# Reading a charged and greasy patch: an antibody on a DUF35 domain-containing protein

How does one binder satisfy two positive charges, a negative charge and a greasy patch that sit side by side? That is the problem posed by this site on a DUF35 domain-containing protein from Candidatus Thorarchaeota. Lysine and arginine call for acids or flat, nonpolar cover, a nearby glutamate calls for the reverse, and leucine and tyrosine want to be buried.

The binder is an antibody Fv, with heavy chain HC and light chain LC, each numbered sequentially. Every structure and every ranking here comes from a prediction model, not from a lab measurement. Each step changes the parent, meaning the best design so far.

Target sequence: MPGQTITSSKCNRCKRVIVPPRETCPYCGKSAGLMETLELPPRGVIQSHTTLRMPPEGFKAPLSMALVELEQGALILCLGSEQSSLPINIGDTVDIELDSQERFCFRVVS

Starting binder sequence: VH: EVKLVESGPELKKPGETVKISCKASGFTSTYDDMNWVKQAPGKGLKWMGWIDIGTGETTYADDFKGRFAFSLETSASTAYLQINNLKNEDTATYFCARGKDGSLILEYWGQGTTLTVSS VL: DIVMTQAPATLSVTPGDRVSLSCRASQSLRIFLYWYQQKSHESPRLLLKYGSTLMSGIPSRFSGSGSGSDFTLTINSVEPEDVGMYYCQNDRSLPWTFGGGTKLEIK

Predicted structure:
Amino acid sequence: MPGQTITSSKCNRCKRVIVPPRETCPYCGKSAGLMETLELPPRGVIQSHTTLRMPPEGFKAPLSMALVELEQGALILCLGSEQSSLPINIGDTVDIELDSQERFCFRVVS
Amino acid sequence: EVKLVESGPELKKPGETVKISCKASGFTSTYDDMNWVKQAPGKGLKWMGWIDIGTGETTYADDFKGRFAFSLETSASTAYLQINNLKNEDTATYFCARGKDGSLILEYWGQGTTLTVSS
Amino acid sequence: DIVMTQAPATLSVTPGDRVSLSCRASQSLRIFLYWYQQKSHESPRLLLKYGSTLMSGIPSRFSGSGSGSDFTLTINSVEPEDVGMYYCQNDRSLPWTFGGGTKLEIK
């Protein structure tokens, strides 16, 4: 559903924003300061992508996957929307949604 | 367009104080940090620390605790690097650098301020 | 502190050569490694983020590979304009650190 935010955690020491939210920063370890909850817009920019020709069960071949950078530098791995046949390029802006199994999916916006 | 413009070259004597400015334009968020980076003549780049543009909180690398102070003038979109009790080893070019939209990646750099400390 | 070691210190090459610059970190960076070019009397210019993602406006002859603690910047066919210093940088953990640099010169 467009407009739903993505819940994340921000480390108050290194400022890295992490999805899904975490109680401890995986980059600073146990001595990190507090992790603050942060809601991010469900929109990002493709950093890399690949196509799986033999995807796992539950997916139709071929399956596109992309590393997407959200606001404040958070990185998520997303599945391609089955409804799009457009080329996927690094630098494309995408909207993020959850599928029926609550996995992140991307859709290229113009 | 996004741009960082630093103040001009400085010539100082040991024991003096310098304040270098970095004016930012074309940035729309306060999520970012302003980073300072030192480059001694003929040497590599050394991260000095940052100031959180939204909160004014500072973080200093160990070698830059004490005589170095970061500050902001938010009404002028300007960050400052102050160096007190200048030493000859402070002779360097000082860069401001930052990301955009909360990114930690140092994509945008000022042109550098050359400081010469000479007795 | 994560120590970043770059090799070689200097590369003297002929235009058209394929060159590789090494950056090794004292701890795993995962993907949090960045490459910069600094031409004489200029500020650093970000070439690659996340070890291998080419920044907009950077020529495609530049590429990055590696992950973890060993990273390589490759220039597939060196141009005379590529003369300068090349630095790697980590933002995996504070403090941010740079490598000592590799000087690229044309001969």
């Amino acid at each position: 559903m467009p407009g739903q935010t993505i819940t994340s955690s921000k480390c108050n020491r290194c400022k890295r924003v992490i999805v899904p939210p975490r109680e401890t920063c995986p980059y600073c370890g146990k001595s990190a300061g507090l992790m603050e909850t942060l809601e991010l817009p469900p929109r990002g920019v493709i950093q890399s992508h690949t196509t799986l020709r033999m995807p796992p069960e539950g997916f139709k071949a071929p399956l596109s996957m992309a590393l997407v950078e959200l606001e404040q530098g958070a990185l998520i791995l997303c599945l391609g929307s089955e409804q799009s046949s457009l080329p996927i390029n690094i630098g494309d802006t995408v909207d993020i949604e959850l599928d029926s199994q609550e996995r992140f999916c991307f859709r290229v916006v113009s | 367009e996004v741009k960082l413009v630093e103040s001009g070259p400085e010539l100082k004597k040991p024991g003096e104080t310098v304040k270098i400015s970095c004016k930012a334009s074309g940035f729309t968020s306060t999520y970012d940090d302003m980073n300072w980076v030192k480059q001694a003549p003929g040497k590599g780049l050394k991260w000095m620390g940052w100031i959180d543009i939204g909160t004014g909180e500072t973080t200093y690398a160990d070698d830059f605790k004490g005589r170095f102070a970061f500050s902001l003038e938010t009404s002028a979109s300007t960050a400052y690097l102050q160096i007190n009790n200048l030493k000859n080893e402070d002779t360097a070019t000082y860069f401001c650098a930052r990301g955009k939209d909360g990114s930690l990646i140092l994509e945008y750099w000022g042109q550098g301020t050359t400081l010469t400390v000479s007795s | 502190d994560i120590v970043m070691t770059q090799a070689p210190a200097t590369l003297s090459v002929t235009p058209g050569d394929r060159v590789s610059l090494s950056c090794r970190a004292s701890q795993s960076l995962r993907i949090f490694l960045y490459w910069y070019q600094q031409k004489s009397h200029e500020s650093p210019r970000l070439l690659l983020k996340y070890g291998s993602t080419l920044m907009s406006g950077i020529p495609s002859r530049f590429s990055g590979s590696g992950s973890g603690s060993d990273f390589t910047l490759t220039i597939n066919s060196v141009e005379p304009e590529d003369v300068g210093m090349y630095y790697c940088q980590n933002d995996r953990s504070l403090p941010w650190t740079f490598g000592g640099g590799t000087k690229l010169e044309i001969k």

In the starting model, HC D33 and D52 pair with target K15, LC D91 pairs with R16, and LC K49 pairs with E69.

## 1. LC Y50→H and LC T53→A

What happens when two CDR-L2 side chains shrink? In the parent, LC Y50 packs on target Q47 and L75 and hydrogen-bonds to E69, while LC T53 only grazes Q47 and I90.

The pair ranks worse, so the parent stays. H50 still packs on Q47 and hydrogen-bonds to it, but its contacts with L75 and E69 are gone, as is LC K49's hydrogen bond to Q47. The smaller ring probably covers less of this mixed surface.

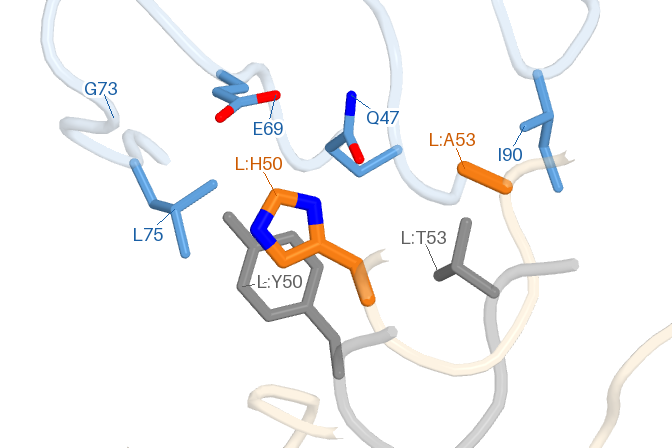
Close-up of LC Y50→H and T53→A near target Q47, E69, G73, L75 and I90, with old side chains gray, new ones orange and target residues blue. The close-ups each come from a single predicted structure, whose polar contacts are dashed; the description keeps to bonds found in a majority of the models.

## 2. HC G102→L and LC R92→H

Can CDR-H3 take bulk where it has none? HC G102 lies lightly against target Q72. In CDR-L3, LC R92 packs on Y27 and hydrogen-bonds to its backbone.

This pair is a far poorer predicted binder, and the parent is kept. The model offers no reliable placement, so there are no new contacts to read. Leucine's added size at a glycine position may be part of the trouble.

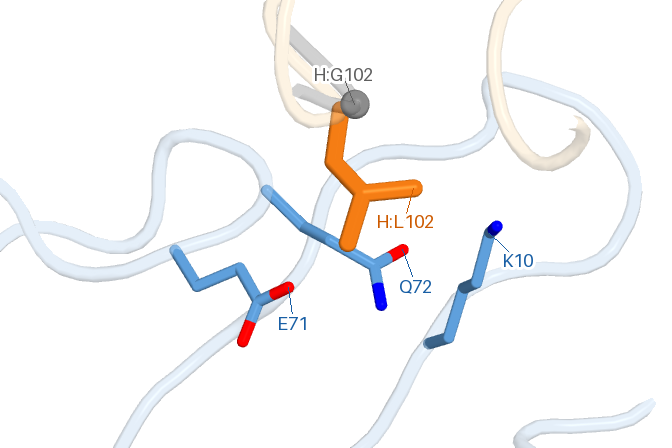
Close-up of HC G102→L, laid onto the earlier design's pose, near target K10, E71 and Q72.

## 3. HC D52→S and LC Y50→N

Would small polar groups do the work of an acid and an aromatic ring? HC D52, in CDR-H2, forms a salt bridge with target K15; LC Y50 touches Q47, L75 and E69.

Predicted binding is sharply reduced, and neither edit is carried forward. The pose is again unreliable. Serine has no charge to offer K15 and asparagine has no ring, so both losses may count.

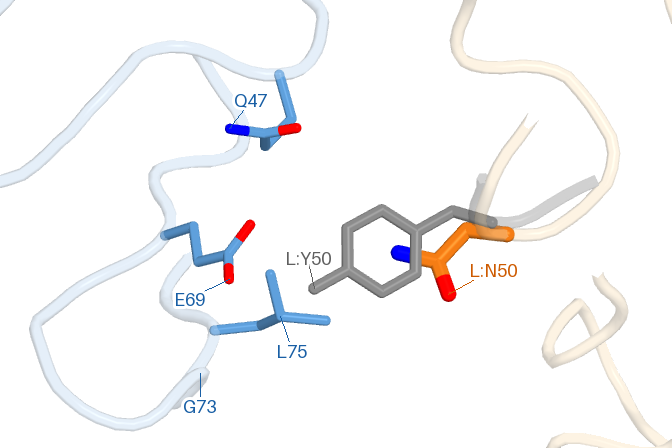
Close-up of LC Y50→N, laid onto the earlier design's pose, near target Q47, E69, G73 and L75.

## 4. HC W50→E and LC Y50→K

Position 50 matters on both chains: HC W50 packs on target C14 and K15, and LC Y50 covers Q47 and L75 beside E69. Could charges replace the two aromatics?

The predictions say no, by a wide margin, and the parent stands. With no dependable pose, the cause stays open. Each new charge could in principle attract a target residue, but both edits give up broad aromatic surface.

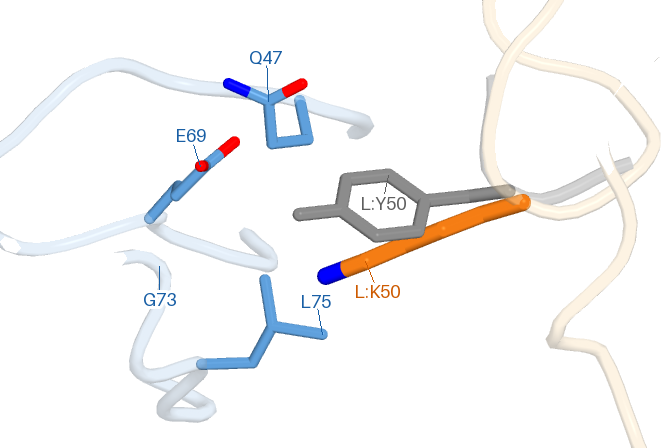
Close-up of LC Y50→K, laid onto the earlier design's pose, near target Q47, E69, G73 and L75.

## 5. HC Y31→H and HC D101→N

What if the heavy chain changes gently around target Q72? HC Y31, in CDR-H1, packs on Q72, and HC D101, in CDR-H3, bonds to it backbone to backbone.

This double edit ranks better and becomes the new parent. H31 still packs on Q72, and N101 keeps the backbone bond. The listed contacts therefore don't explain the gain, nor do they show which edit brings it.

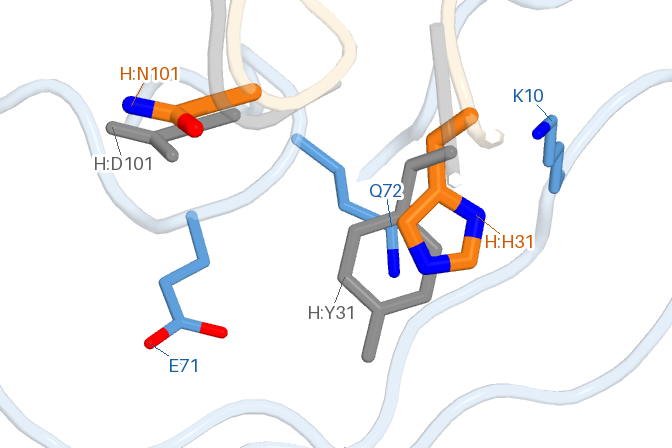
Close-up of HC Y31→H and D101→N near target K10, E71 and Q72.

## 6. HC D33→V and LC D91→G

Can the binder afford to drop two acids facing a basic patch? In the current parent, HC D33 makes only slight contact with target K15. LC D91 has a salt bridge with R16 as well as a backbone hydrogen bond.

The pair is predicted to be beneficial, and both edits are carried forward. G91 keeps the backbone bond to R16, and LC R92 adds another. HC E57 now forms a salt bridge with K15, and HC D52 packs on it. LC R92's side-chain bond to Y27 and LC L94's packing on R13 are lost. Acids elsewhere may compensate for those removed.

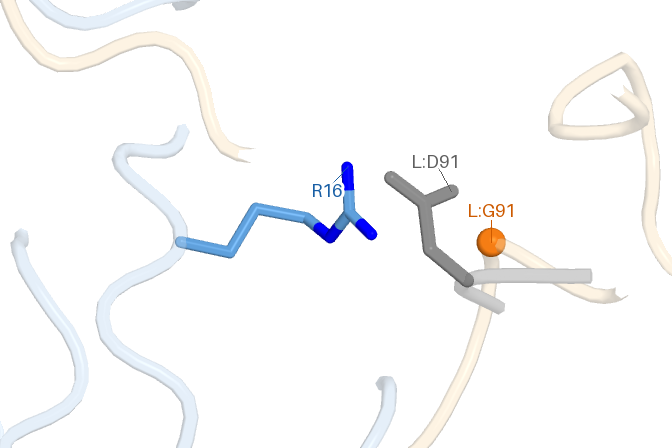
Close-up of LC D91→G near target R16.

## 7. HC S103→D and LC Y50→T

Is there room for a new acid in CDR-H3? HC S103 sits lightly against target E69 and Q72, and LC Y50 again spans Q47, L75 and E69.

The variant ranks far worse, leaving the parent unchanged. Its pose can't be trusted. One plausible reason is that D103 brings negative charge towards E69, but the loss of the LC Y50 ring could matter as much.

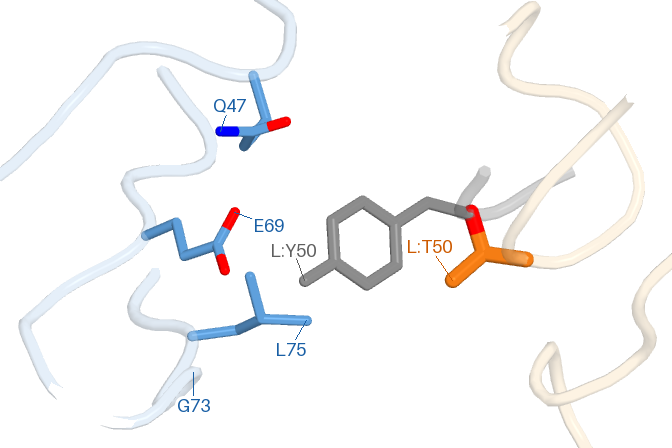
Close-up of LC Y50→T near target Q47, E69, G73 and L75.

## 8. HC G102→L and LC T53→S

Does leucine at HC 102 fare differently in the newer parent? There, G102 lightly meets target Q72 and G73. Its partner edit trims LC T53, which now packs on Q47 and hydrogen-bonds to its backbone.

Again the result is a much poorer predicted binder, and the parent remains. No confident arrangement emerges. Leucine's bulk is the shared feature of this step and step 2, though a different partner edit accompanies it each time.

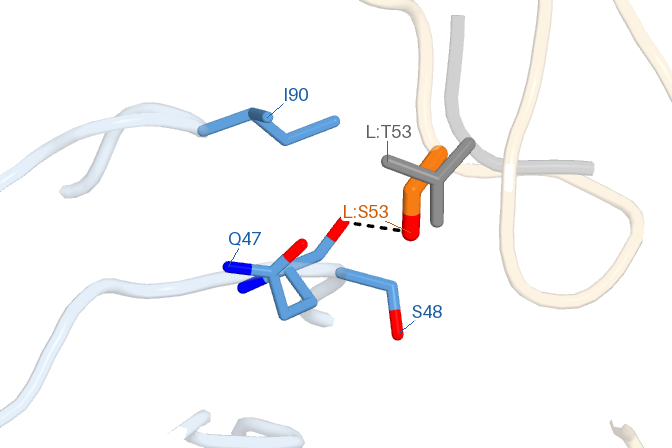
Close-up of LC T53→S near target Q47, S48 and I90.

## 9. HC L104→A and LC F32→Y

How much does nonpolar cover matter? HC L104, in CDR-H3, packs on target K15 and R16. LC F32, in CDR-L1, packs on R16, Y27 and L75.

The pair is predicted to be strongly deleterious, so the parent holds. A104 has no steady contact, and Y32 keeps only L75. HC K100 gains a salt bridge with E69 and HC N101 packs on K15, but HC D52 loses K15 and N101 loses its backbone bond to Q72. Alanine is probably too small to cover the basic pair.

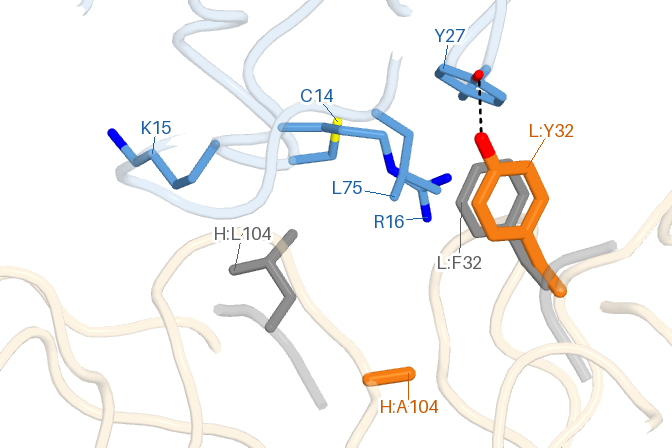
Close-up of LC F32→Y and HC L104→A near target C14, K15, R16, Y27 and L75.

## 10. HC H31→Y and LC L29→G

Does it matter whether HC 31 is histidine or tyrosine? H31 packs on target Q72; LC L29, in CDR-L1, has no steady target contact.

Predicted binding is essentially unchanged, and the parent is retained. Y31 packs on Q72 just as H31 does. LC F32 loses L75 and LC S93 loses its bond to the Y27 backbone, yet the ranking hardly moves. Either ring seems able to cover Q72.

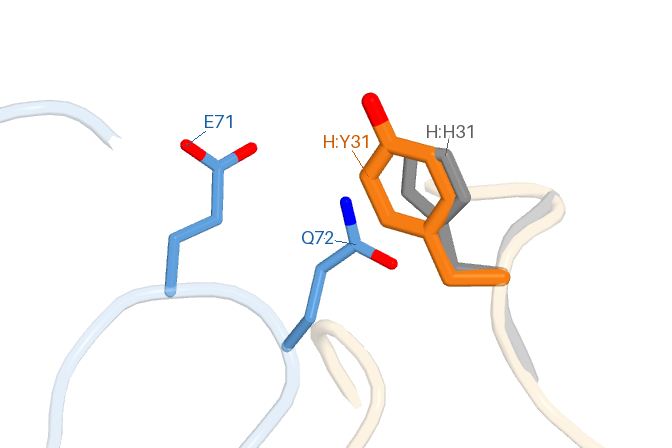
Close-up of HC H31→Y near target E71 and Q72.

## 11. HC L104→W and LC F32→M

If alanine is small, what about a large ring at HC 104, with a flexible chain at LC 32? The parent's L104 covers target K15 and R16, and its F32 reaches R16, Y27 and L75.

This version ranks worse, and the parent stays in place. W104 packs only on R16, M32 only on Y27, and LC S93 loses its bond to the Y27 backbone. Size alone doesn't appear to replace the original fit.

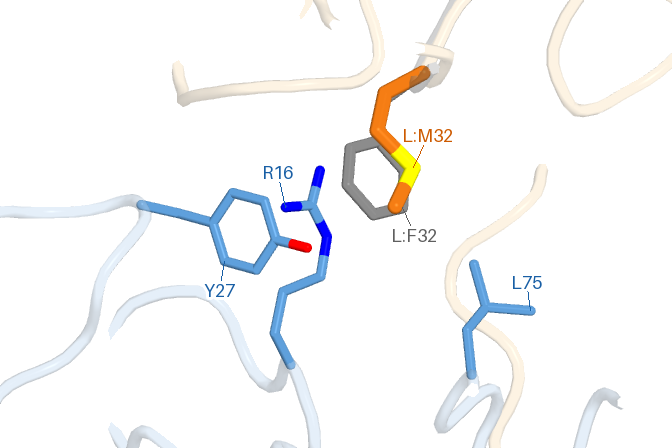
Close-up of LC F32→M near target R16, Y27 and L75.

## 12. HC E57→L and HC N101→I

Can greasy side chains stand in for polar ones here? HC E57, in CDR-H2, forms a salt bridge with target K15, and HC N101 pairs backbone to backbone with Q72.

Predicted binding falls steeply, and the parent is unchanged. Neither L57 nor I101 has a steady target contact. HC D52's packing on K15 and LC S93's bond to Y27 also go. Leucine can't answer K15's charge, which likely contributes.

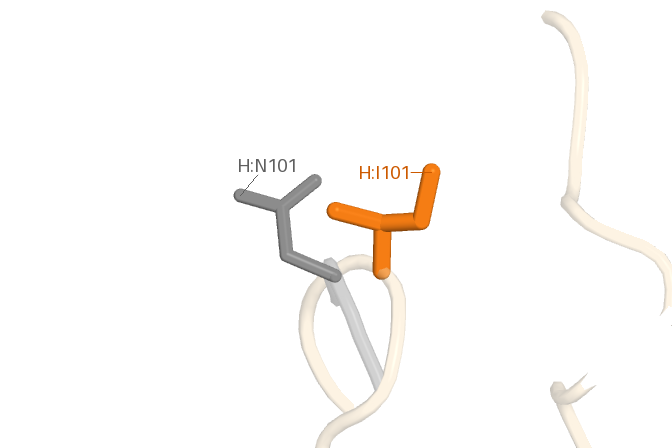
Close-up of HC N101→I, with no target residue close enough to be drawn.

## 13. HC G102→R and LC S93→K

Would long, positively charged side chains find partners? HC G102 lightly meets target Q72 and G73, while LC S93, in CDR-L3, hydrogen-bonds to the backbone of Y27.

The pair ranks far worse, and the parent carries on. The model settles on no clear pose. Added bulk at HC 102 and extra positive charge near a basic surface are both reasonable suspects.

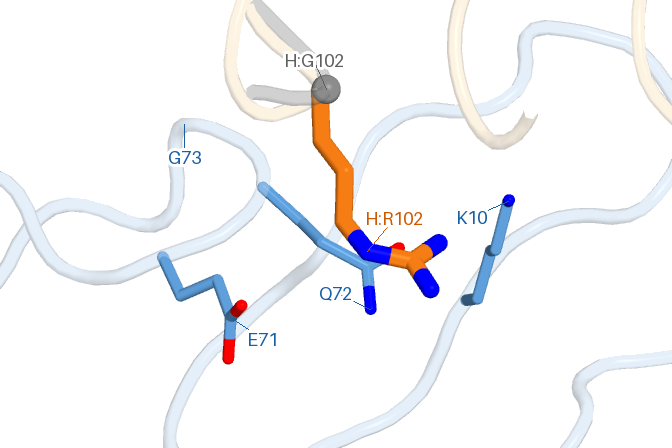
Close-up of HC G102→R, laid onto the earlier design's pose, near target K10, E71, Q72 and G73.

## 14. HC H31→S and HC D52→Q

Can hydrogen bonds replace a ring and a charge? H31 packs on target Q72; D52 packs on K15 and forms a salt bridge with it.

The result is a poorer predicted binder, and the parent is kept. S31 hydrogen-bonds to Q72 and Q52 to K15, so both residues are still touched. Neutral glutamine, however, can't form D52's salt bridge, a likely part of the cost.

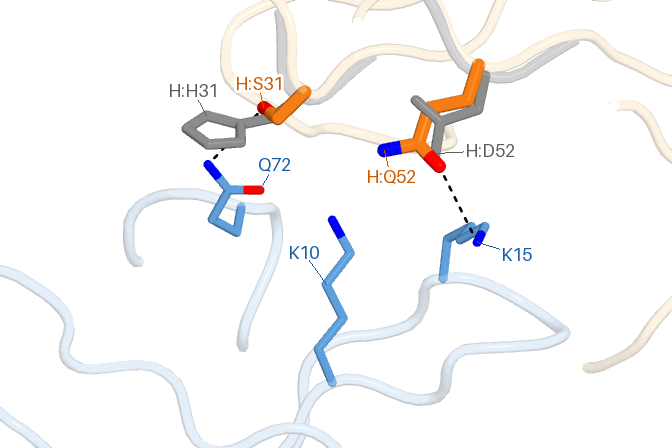
Close-up of HC H31→S and D52→Q near target K10, K15 and Q72.

## 15. HC S103→G and LC R30→E

What do two lightly placed residues contribute? HC S103 grazes target E69 and Q72, and LC R30, in CDR-L1, grazes Y27.

The pair ranks better and becomes the parent. G103 lies lightly against Q72 and G73, and E30 still only grazes Y27. Swapping a positive charge for a negative one may suit the basic surroundings, but these faint contacts don't settle the matter.

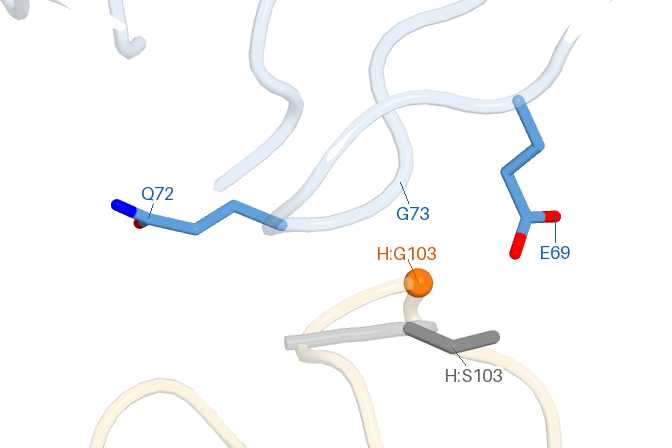
Close-up of HC S103→G near target E69, Q72 and G73.

## The design that results

The overall best is this last parent, predicted to bind far better than the start. It carries HC Y31→H, D33→V, D101→N and S103→G, with LC R30→E and D91→G.

Final binder sequence: VH: EVKLVESGPELKKPGETVKISCKASGFTSTHDVMNWVKQAPGKGLKWMGWIDIGTGETTYADDFKGRFAFSLETSASTAYLQINNLKNEDTATYFCARGKNGGLILEYWGQGTTLTVSS VL: DIVMTQAPATLSVTPGDRVSLSCRASQSLEIFLYWYQQKSHESPRLLLKYGSTLMSGIPSRFSGSGSGSDFTLTINSVEPEDVGMYYCQNGRSLPWTFGGGTKLEIK

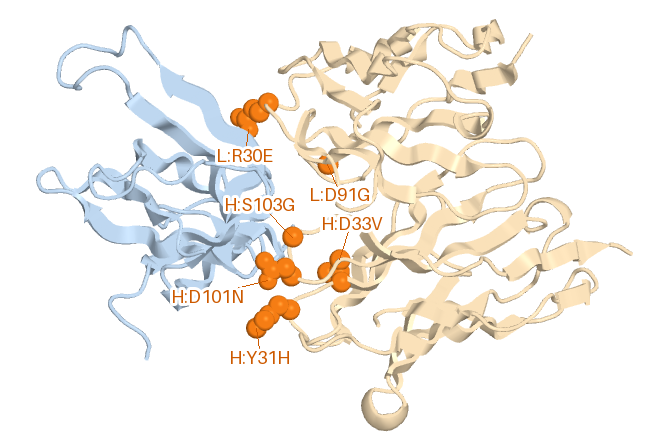
The whole final complex, with the target pale blue, the binder pale orange and the side chains that differ from the start shown as orange spheres.

## What this target wants from a binder

The predictions favor acids facing target K15: HC D52 and E57 both hold it, and every step that neutralizes either one ranks lower. Not every acid is needed, since the pair removing HC D33 and LC D91 ranks better.

They also favor nonpolar and aromatic cover. HC W50 packs on C14 and K15, HC L104 on K15 and R16, and LC F32 on R16, Y27 and L75. LC Y50 joins Q47, E69 and L75, and H, N, K and T all rank lower there. At HC 31, histidine and tyrosine look interchangeable.

Around Q72, keep CDR-H3 slim: leucine and arginine at HC 102 accompany large losses, and so does an acid at HC 103, near E69. Small polar LC T53 and S93 are also worth keeping, as they hold the backbones of Q47 and Y27.

Because every step pairs two edits, these remain leanings about positions, not proof for any single residue.